# Side-chain swaps in a nanobody against a Paramecium isomerase

The target was peptidyl-prolyl cis-trans isomerase from Paramecium primaurelia.

Target sequence: MANVFFDVQFGGDAPKKIVFKLYDDVVPKTAANFRELATGSRGFGYKGSVFHRVITDFMAQGGDFTNFNGTGGKSIYGEKFADENFKLKHTKPALLSMANAGPNTNGSQFFITFVPCPWLDGKHVVFGEVVDGFDTLELFKKNSSQQGKPKTTIKIVDSGVV

Starting nanobody, numbered sequentially along the chain: EVQLVESGGGLVQPGGSLRLSCAASGFTFDFADFIGWVRRAPGKGEELVARIFPPLGRTYYADSVKGRFTISADISKNTAYLQMNSLRVEDTAVYYCARSRGLGLDVDDYDIWGQGTLVTVSS

A model of the two together, with the target as the first chain:
């Protein structure tokens, strides 16, 4: 299945690309949701949305394209969908995992790990990883803060498949 | 069902101490959630007095309570605490435990609220 890209703008700088491989063979439903939100194939998705919470030594979180603050978003399946499985663990940096508000509350919000996050295993569905644009991932870390407010606006200005 | 239940409020003399508890159910403190204490004093708006990110233990305090209040969390008990020392009459308020999936730095960022517990500081 095709990889996903974001073109990410940090403040007023030129956009930087990051590319994700999705684990379609392990979590096909979760991967399809992310890919279709990246392409905007359903008439809504990640393009134009922001990373609202970027926590030093933890992760970058985004995907709230309805409220832009962590309270919103929706999936291609409806408002929420079930945790597909927990076969993949938060074992390393640069993983994609679903944000949620408790069991079976996946929508569109996701996070990119900066470090291993074993305390999230069994609670958040891991569905992909960064495969290109690690310099862009370093810009996420540079713009992180201890309280989570990014040091500059971090916006997805384009998204799709490679 | 996601719930927050506060306890530990009451009447105390100035200079005294209280410990508030906030028991969570329907979610765990593992990832997404800042847990905050917000107070509403008579005739005043809402003030975020303290916030914690339980997995990393990162805290925020309003200037009005720094050095007197301590927020903590026990992930194994799914409970957050507010230790309030050196209490003053102006700390009199209803104290609410709240959850944010956002930044949790403004009251408007909180989406789940407890019922509140009254703290009265008077001689």
């Amino acid at each position: 299945m095709a990889n996903v890209f974001f073109d990410v703008q940090f403040g007023g700088d030129a956009p930087k690309k990051i590319v994700f491989k999705l684990y379609d063979d392990v979590v096909p439903k979760t991967a399809a949701n992310f890919r279709e939100l990246a392409t905007g194939s359903r008439g809504f998705g990640y393009k134009g949305s922001v990373f609202h919470r970027v926590i030093t030594d933890f992760m970058a979180q985004g995907g709230d394209f309805t409220n832009f603050n962590g309270t919103g978003g929706k999936s291609i399946y409806g408002e929420k969908f079930a945790d597909e499985n927990f076969k993949l663990k938060h074992t390393k940096p640069a993983l994609l995992s679903m944000a949620n508000a408790g069991p079976n509350t996946n929508g569109s919000q996701f996070f990119i790990t900066f470090v291993p996050c074993p305390w999230l295993d069994g609670k958040h569905v891991v569905f992909g990883e960064v495969v290109d644009g690690f310099d862009t991932l370093e810009l996420f870390k540079k713009n992180s803060s201890q309280q989570g407010k990014p040091k500059t606006t971090i916006k997805i200005v384009d998204s799709g498949v490679v | 069902e996601v719930q927050l239940v506060e306890s530990g409020g009451g009447l105390v003399q100035p200079g005294g101490s209280l410990r508030l508890s906030c028991a969570a159910s329907g979610f765990t403190f593992d990832f997404a959630d800042f847990i905050g204490w917000v107070r509403r004093a008579p005739g005043k708006g809402e003030e975020l007095v303290a916030r914690i990110f339980p997995p990393l233990g990162r805290t925020y305090y309003a200037d009005s309570v720094k050095g007197r209040f301590t927020i903590s969390a026990d992930i194994s008990k799914n409970t957050a605490y507010l230790q309030m020392n050196s209490l003053r009459v102006e700390d009199t308020a209803v104290y609410y435990c709240a959850r944010s999936r956002g930044l949790g730095l403004d009251v408007d960022d909180y989406d789940i609220w407890g019922q509140g517990t009254l703290v009265t500081v008077s001689s």

All structures and changes in binding described here were computed, and none was checked by experiment.

## Tyrosine for Phe34, isoleucine for Leu56, valine for Leu103

The first step put tyrosine in place of the binder's Phe34, isoleucine in place of Leu56 and valine in place of Leu103, and predicted affinity was lower. The original residues had touched the target at Arg53, Phe58, Gly148 and Lys149. The variant could not be placed reliably, so the loss went unexplained, and the starting design remained the template.

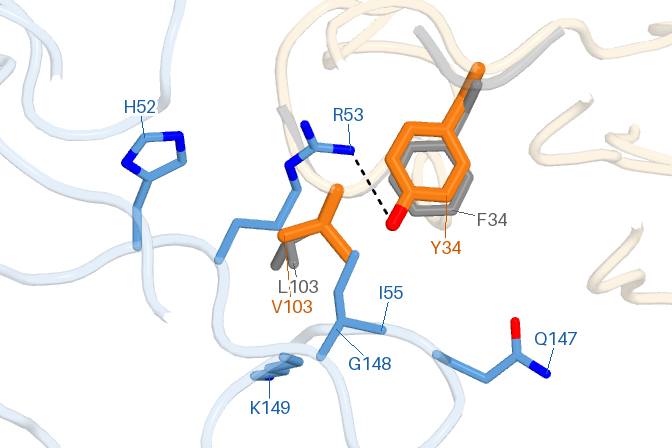
Valine for Leu103 and tyrosine for Phe34 near target Arg53 and Lys149, with old side chains gray, new ones orange and target residues blue. Each close-up shows one of several predicted models, with close polar atoms joined by dashes; the text goes by what most predictions agree on, which may be fewer bonds.

## Asparagine for Ala32, isoleucine for Pro55, valine for Leu103

Asparagine in place of Ala32, isoleucine in place of Pro55 and valine in place of Leu103 were together expected to help. Position 32 traded a backbone hydrogen bond with target Arg53 for a bond to the backbone of target Asn100. Binder Ile55 kept proline's contact with target Trp119, now joined by Leu56, while Val103 retained only target Lys149. Binder Gly102 lost its bond to Arg53. No swap could be credited alone, and all three entered the template.

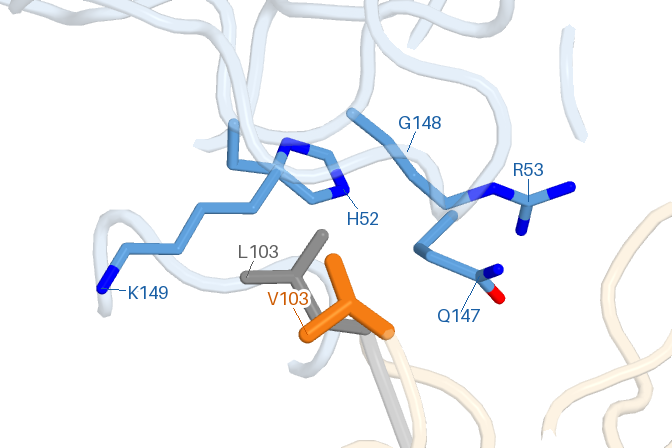
Valine for Leu103, with target Arg53, Gly148 and Lys149.

## Methionine for Phe31

Methionine in place of Phe31 was strongly disfavored by the calculation. The ring had occupied a largely hydrophobic pocket including target Phe58, Phe111, Leu120 and His124. No dependable pose emerged, but a flexible chain plausibly filled that space less well.

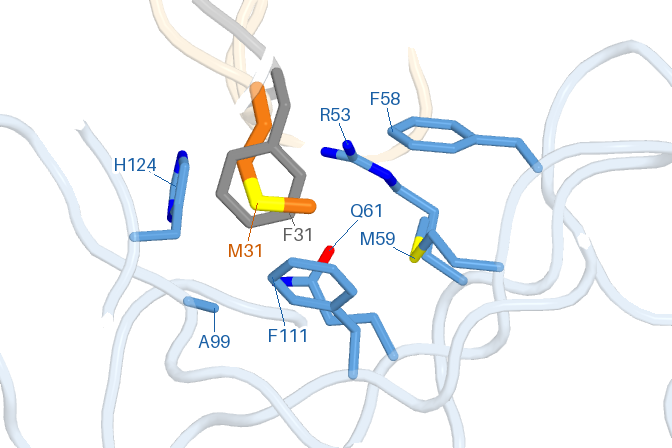
Methionine for Phe31, with target Phe58, Phe111 and His124.

## Valine for Asn32

With valine in place of Asn32, predicted affinity was probably lower. Valine gave up the bond to target Asn100, instead touching Phe58 and Leu120 and bonding to Arg53 through its backbone. The binder shifted: its Asp30 gained a salt bridge to target Lys123, but Phe31 lost part of its pocket, which may have mattered more.

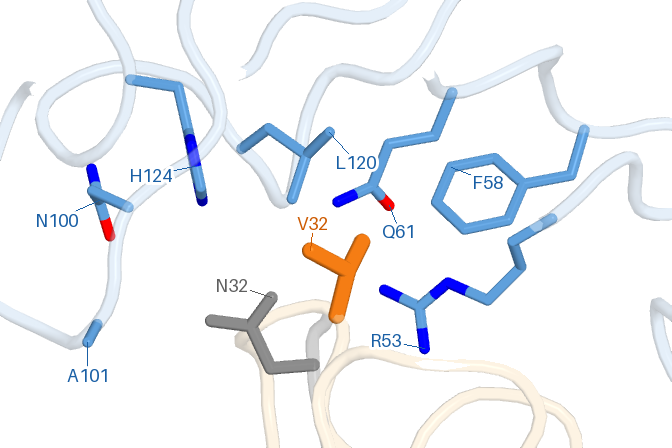
Valine for Asn32, with target Phe58, Asn100 and Leu120.

## Isoleucine for Phe31, tyrosine for Phe34, leucine for Val103

Isoleucine in place of Phe31, tyrosine in place of Phe34 and leucine in place of Val103 left predicted affinity about unchanged. Ile31 reached less of the pocket, whereas Tyr34 added a hydrogen bond to target Arg53 and Leu103 regained Arg53 and Gly148. Gains and losses may have cancelled, and the template was kept.

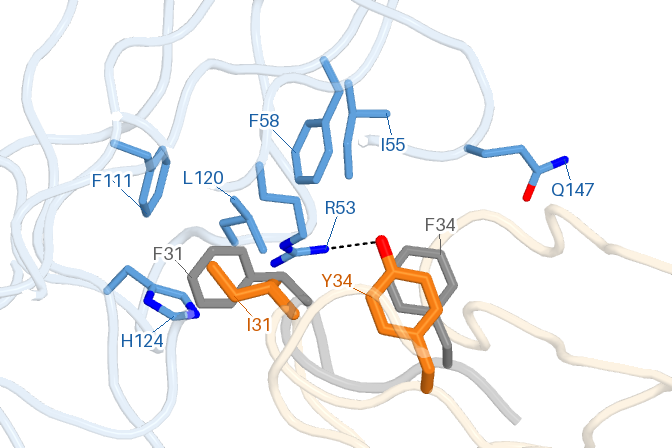
Isoleucine for Phe31 and tyrosine for Phe34, with target Arg53 and Phe111.

## Isoleucine for Phe31, leucine for Phe53 and Val103

Isoleucine in place of Phe31, with leucine in place of both Phe53 and Val103, was expected to reduce affinity. Binder Phe53 had rested against target Ile55 and Phe58. Removing both aromatic rings may have thinned the hydrophobic core, though there was no trustworthy model to show it.

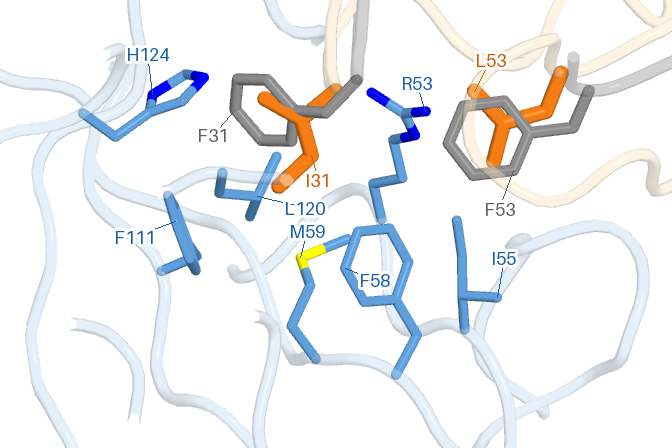
Isoleucine for Phe31 and leucine for Phe53, with target Ile55, Phe58 and Phe111.

## Histidine for Asp30

Predicted affinity was much lower with histidine in place of Asp30. The aspartate had only grazed target Asn100, Ala101 and Gly102, and the variant's position was uncertain, so the contacts did not explain the result.

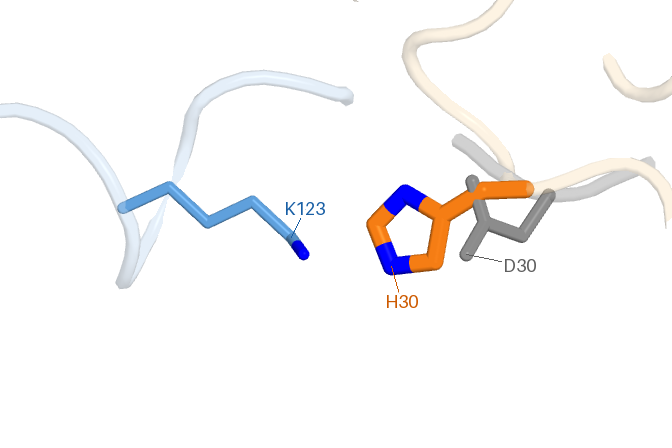
Histidine for Asp30 with target Lys123, the old binder overlaid on the new pose.

## Tyrosine for Phe34

On its own, tyrosine in place of Phe34 was expected to enhance affinity. The ring still lay against target Arg53 and now also hydrogen-bonded to it. The hydroxyl apparently gave the arginine a polar partner at no cost in packing. Tyr34 joined the template.

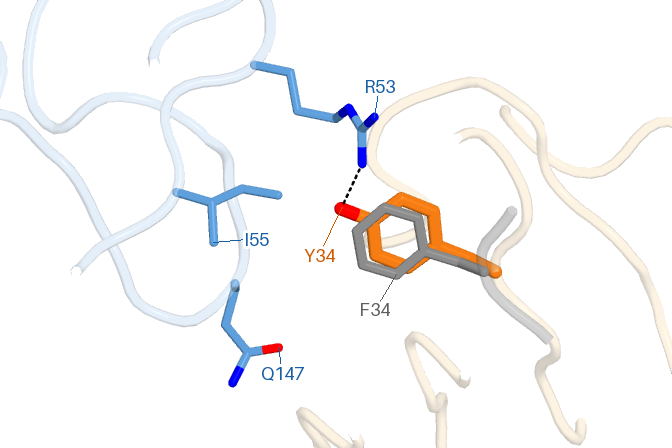
Tyrosine for Phe34, with target Arg53, Ile55 and Gln147.

## Phenylalanine for Asn32, threonine for Arg58, serine for Thr59

The calculation strongly disfavored phenylalanine in place of Asn32 combined with threonine in place of Arg58 and serine in place of Thr59. The binder shifted, and Phe32 entered the pocket, taking over Phe31's contacts with target Gln61 and Ala99. Thr58 lost arginine's bonds to target Thr56 and Gln146, while Ser59 kept the backbone bond to Gln147. Both competition between the rings and the lost bonds could have contributed.

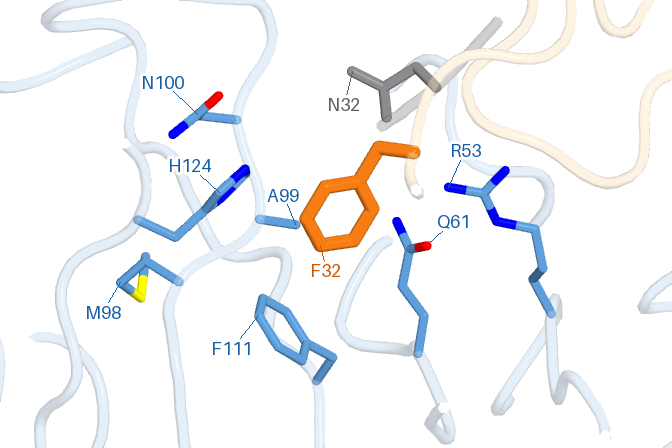
Phenylalanine for Asn32, with target Gln61, Ala99 and Phe111.

## Phenylalanine for Leu56

Phenylalanine in place of Leu56 was expected to hurt. It kept leucine's contacts with target Phe58 and Trp119 and added target Ile55, while binder Phe31 lost touch with Gln61. The mostly richer contacts offered no clear explanation.

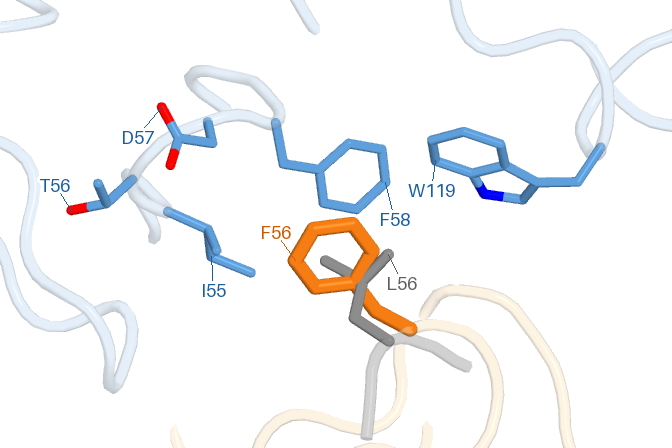
Phenylalanine for Leu56, with target Ile55, Phe58 and Trp119.

## Phenylalanine for Tyr34, methionine for Phe53, tyrosine for Gly102

This step put phenylalanine in place of Tyr34, methionine in place of Phe53 and tyrosine in place of Gly102, and predicted affinity was lower. Tyr102 reached target His52, but Phe34 lost the hydrogen bond to target Arg53 and Met53 lost target Phe58. Undoing the earlier tyrosine swap likely accounted for part of the drop.

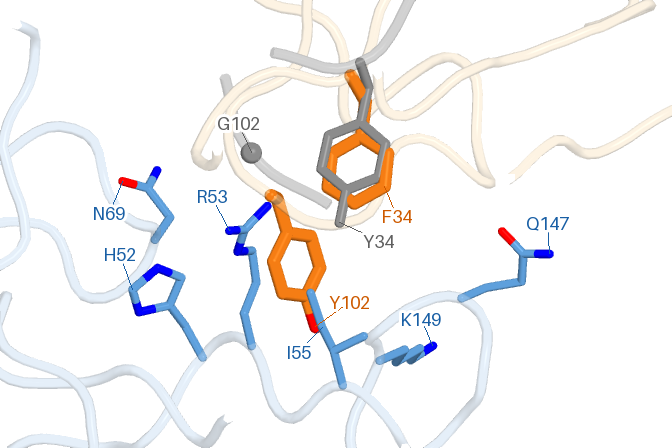
Phenylalanine for Tyr34 and tyrosine for Gly102, with target His52 and Arg53.

## Glutamine for Phe31

Glutamine in place of Phe31 was expected to reduce affinity sharply. The complex could not be modelled with confidence, but a polar amide was presumably a poor match for the greasy pocket the ring had filled.

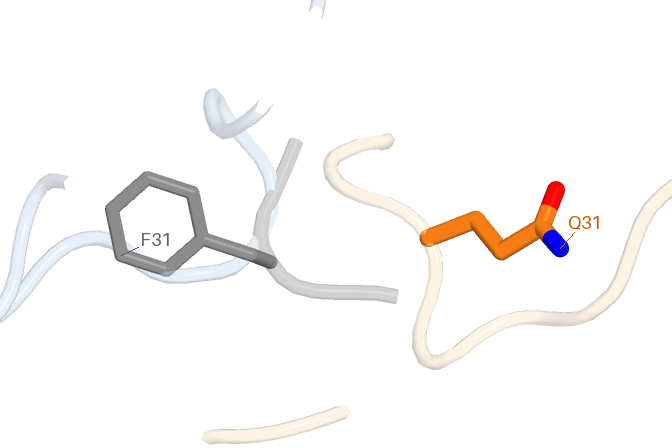
Glutamine for Phe31, the old binder overlaid on the new pose.

## Valine for Leu56

With valine in place of Leu56, predicted affinity was far lower. The shorter chain still touched target Phe58 but missed Trp119, and binder Arg51 and Thr59 lost their hydrogen bonds to target Gln147. Leucine's reach across both aromatics may have kept this loop seated.

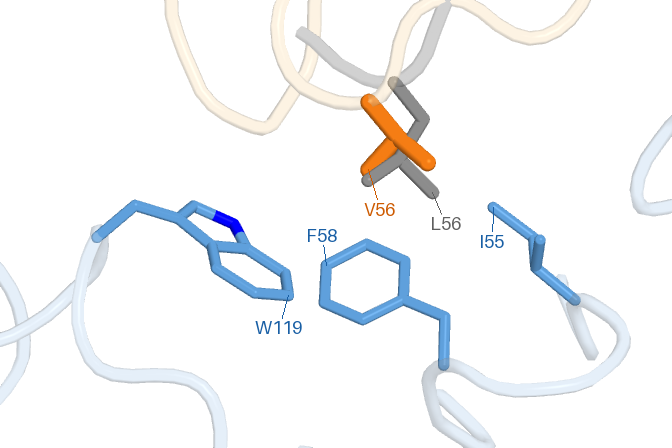
Valine for Leu56, with target Phe58 and Trp119.

## Tryptophan for Gly102

Tryptophan in place of the binder's Gly102 made little difference to predicted affinity. Glycine had scarcely met the target, whereas the indole lay on target Gly70 and Thr71. Binder Tyr34 lost its packing against Arg53, perhaps offsetting the gain, and the swap was not kept.

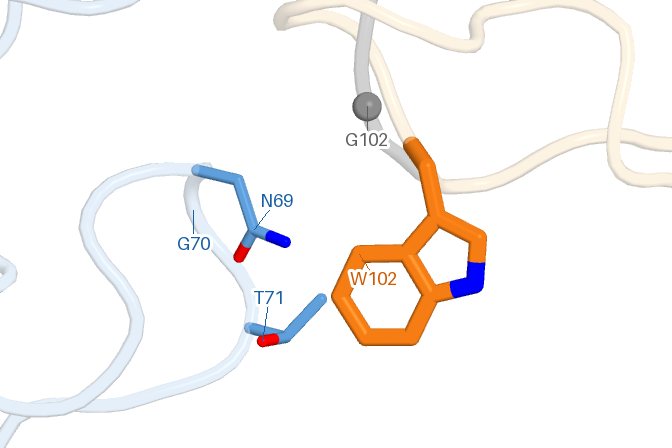
Tryptophan for Gly102, with target Asn69, Gly70 and Thr71.

## Isoleucine for Phe31

Taken alone, isoleucine in place of Phe31 was expected to hurt badly. No reliable pose was found, though a smaller, branched chain probably underfilled the pocket. The earlier neutral combination containing Ile31 had also carried Leu103 and had faced a template lacking Tyr34, which may have masked the cost.

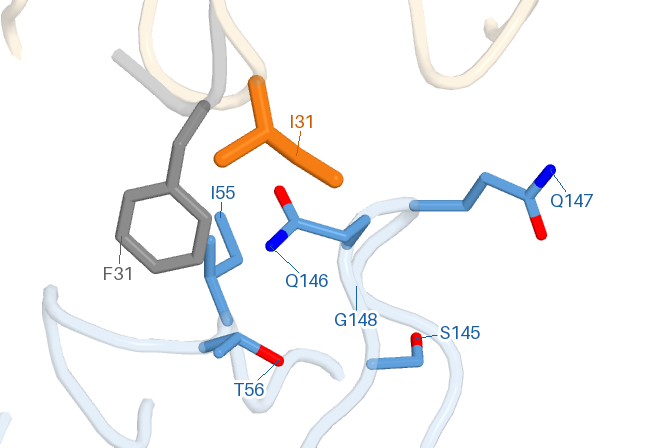
Isoleucine for Phe31 with target Thr56 and Gln147, the old binder overlaid on the new pose.

## Leucine for Asn32

Leucine in place of Asn32 was heavily disfavored by the calculation. Although similar in size, leucine lacked the amide suited to bonding with target Asn100. Without a credible pose, that explanation remained an inference.

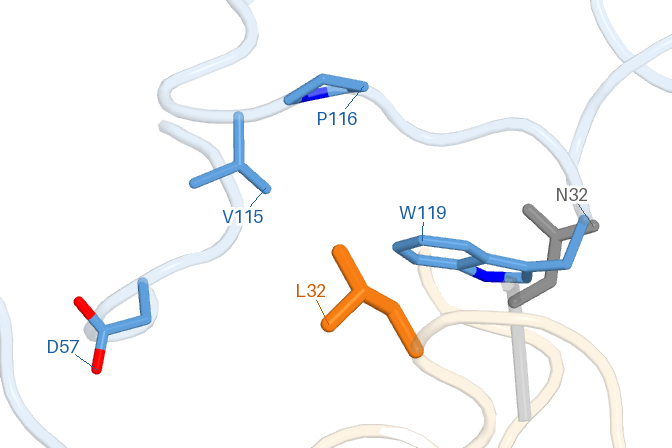
Leucine for Asn32 with target Pro116 and Trp119, the old binder overlaid on the new pose.

## Threonine for Gly104

Predicted affinity was much higher with threonine in place of Gly104. Neither residue made lasting contact with the target, but binder Tyr34 now leaned on target Gln147 and bonded to its backbone. Threonine, being less flexible, may have steadied the CDR3 loop and acted indirectly. Thr104 entered the template.

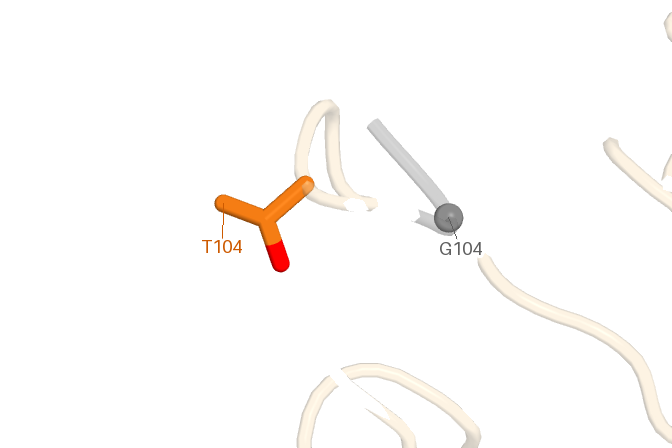
Threonine for Gly104, the old binder overlaid on the new pose.

## Glutamine for Tyr34

Glutamine in place of Tyr34 was expected to reduce affinity greatly. Tyrosine had both packed against and bonded to target Arg53 and Gln147. The variant gave no convincing pose, but hydrogen-bonding ability without the ring appeared insufficient.

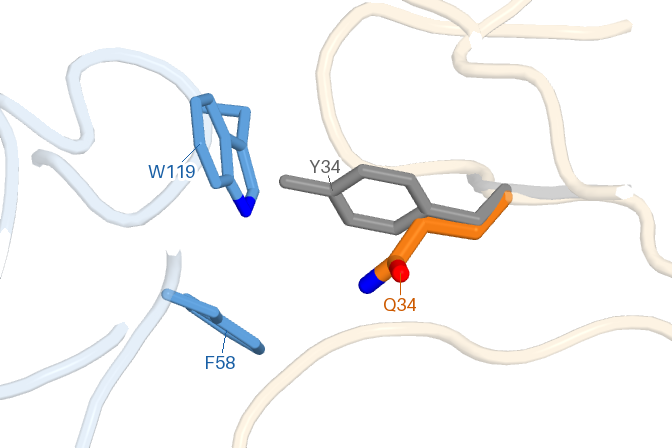
Glutamine for Tyr34 with target Phe58 and Trp119, the old binder overlaid on the new pose.

## The final design and what the predictions favored

The best design carried Asn32, Tyr34, Ile55, Val103 and Thr104. Its interface was modelled confidently, and its predicted affinity was far higher than that of the start.

Final sequence: EVQLVESGGGLVQPGGSLRLSCAASGFTFDFNDYIGWVRRAPGKGEELVARIFPILGRTYYADSVKGRFTISADISKNTAYLQMNSLRVEDTAVYYCARSRGVTLDVDDYDIWGQGTLVTVSS

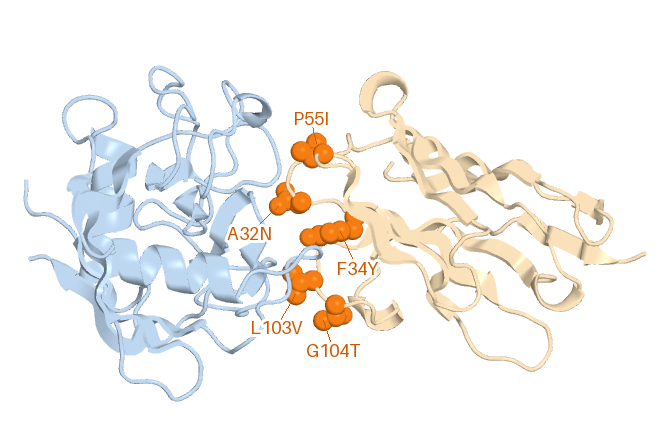
The final complex, with the target pale blue, the binder pale orange and side chains differing from the start as orange spheres.

The predictions favored phenylalanine at binder position 31, filling the pocket around target Phe58, Phe111 and Leu120. Nearby they preferred asparagine at 32 to bond with the target backbone, and tyrosine at 34 to offer both ring and hydroxyl to target Arg53 and Gln147. Binder Phe53, Ile55 and Leu56 covered the hydrophobic patch of target Ile55, Phe58 and Trp119, with leucine at 56 preferred over both valine and phenylalanine. Binder Arg51, Arg58 and Thr59 supplied hydrogen bonds to target Thr56, Gln146 and Gln147, while Val103 lay against target Arg53, Gly148 and Lys149. Threonine was favored over glycine at 104 despite making no steady contact.

The calculations argued against removing the ring at 31 or 34, placing hydrophobic residues at 32, or putting histidine at 30. Extra bulk at 102 added contact without predicted benefit.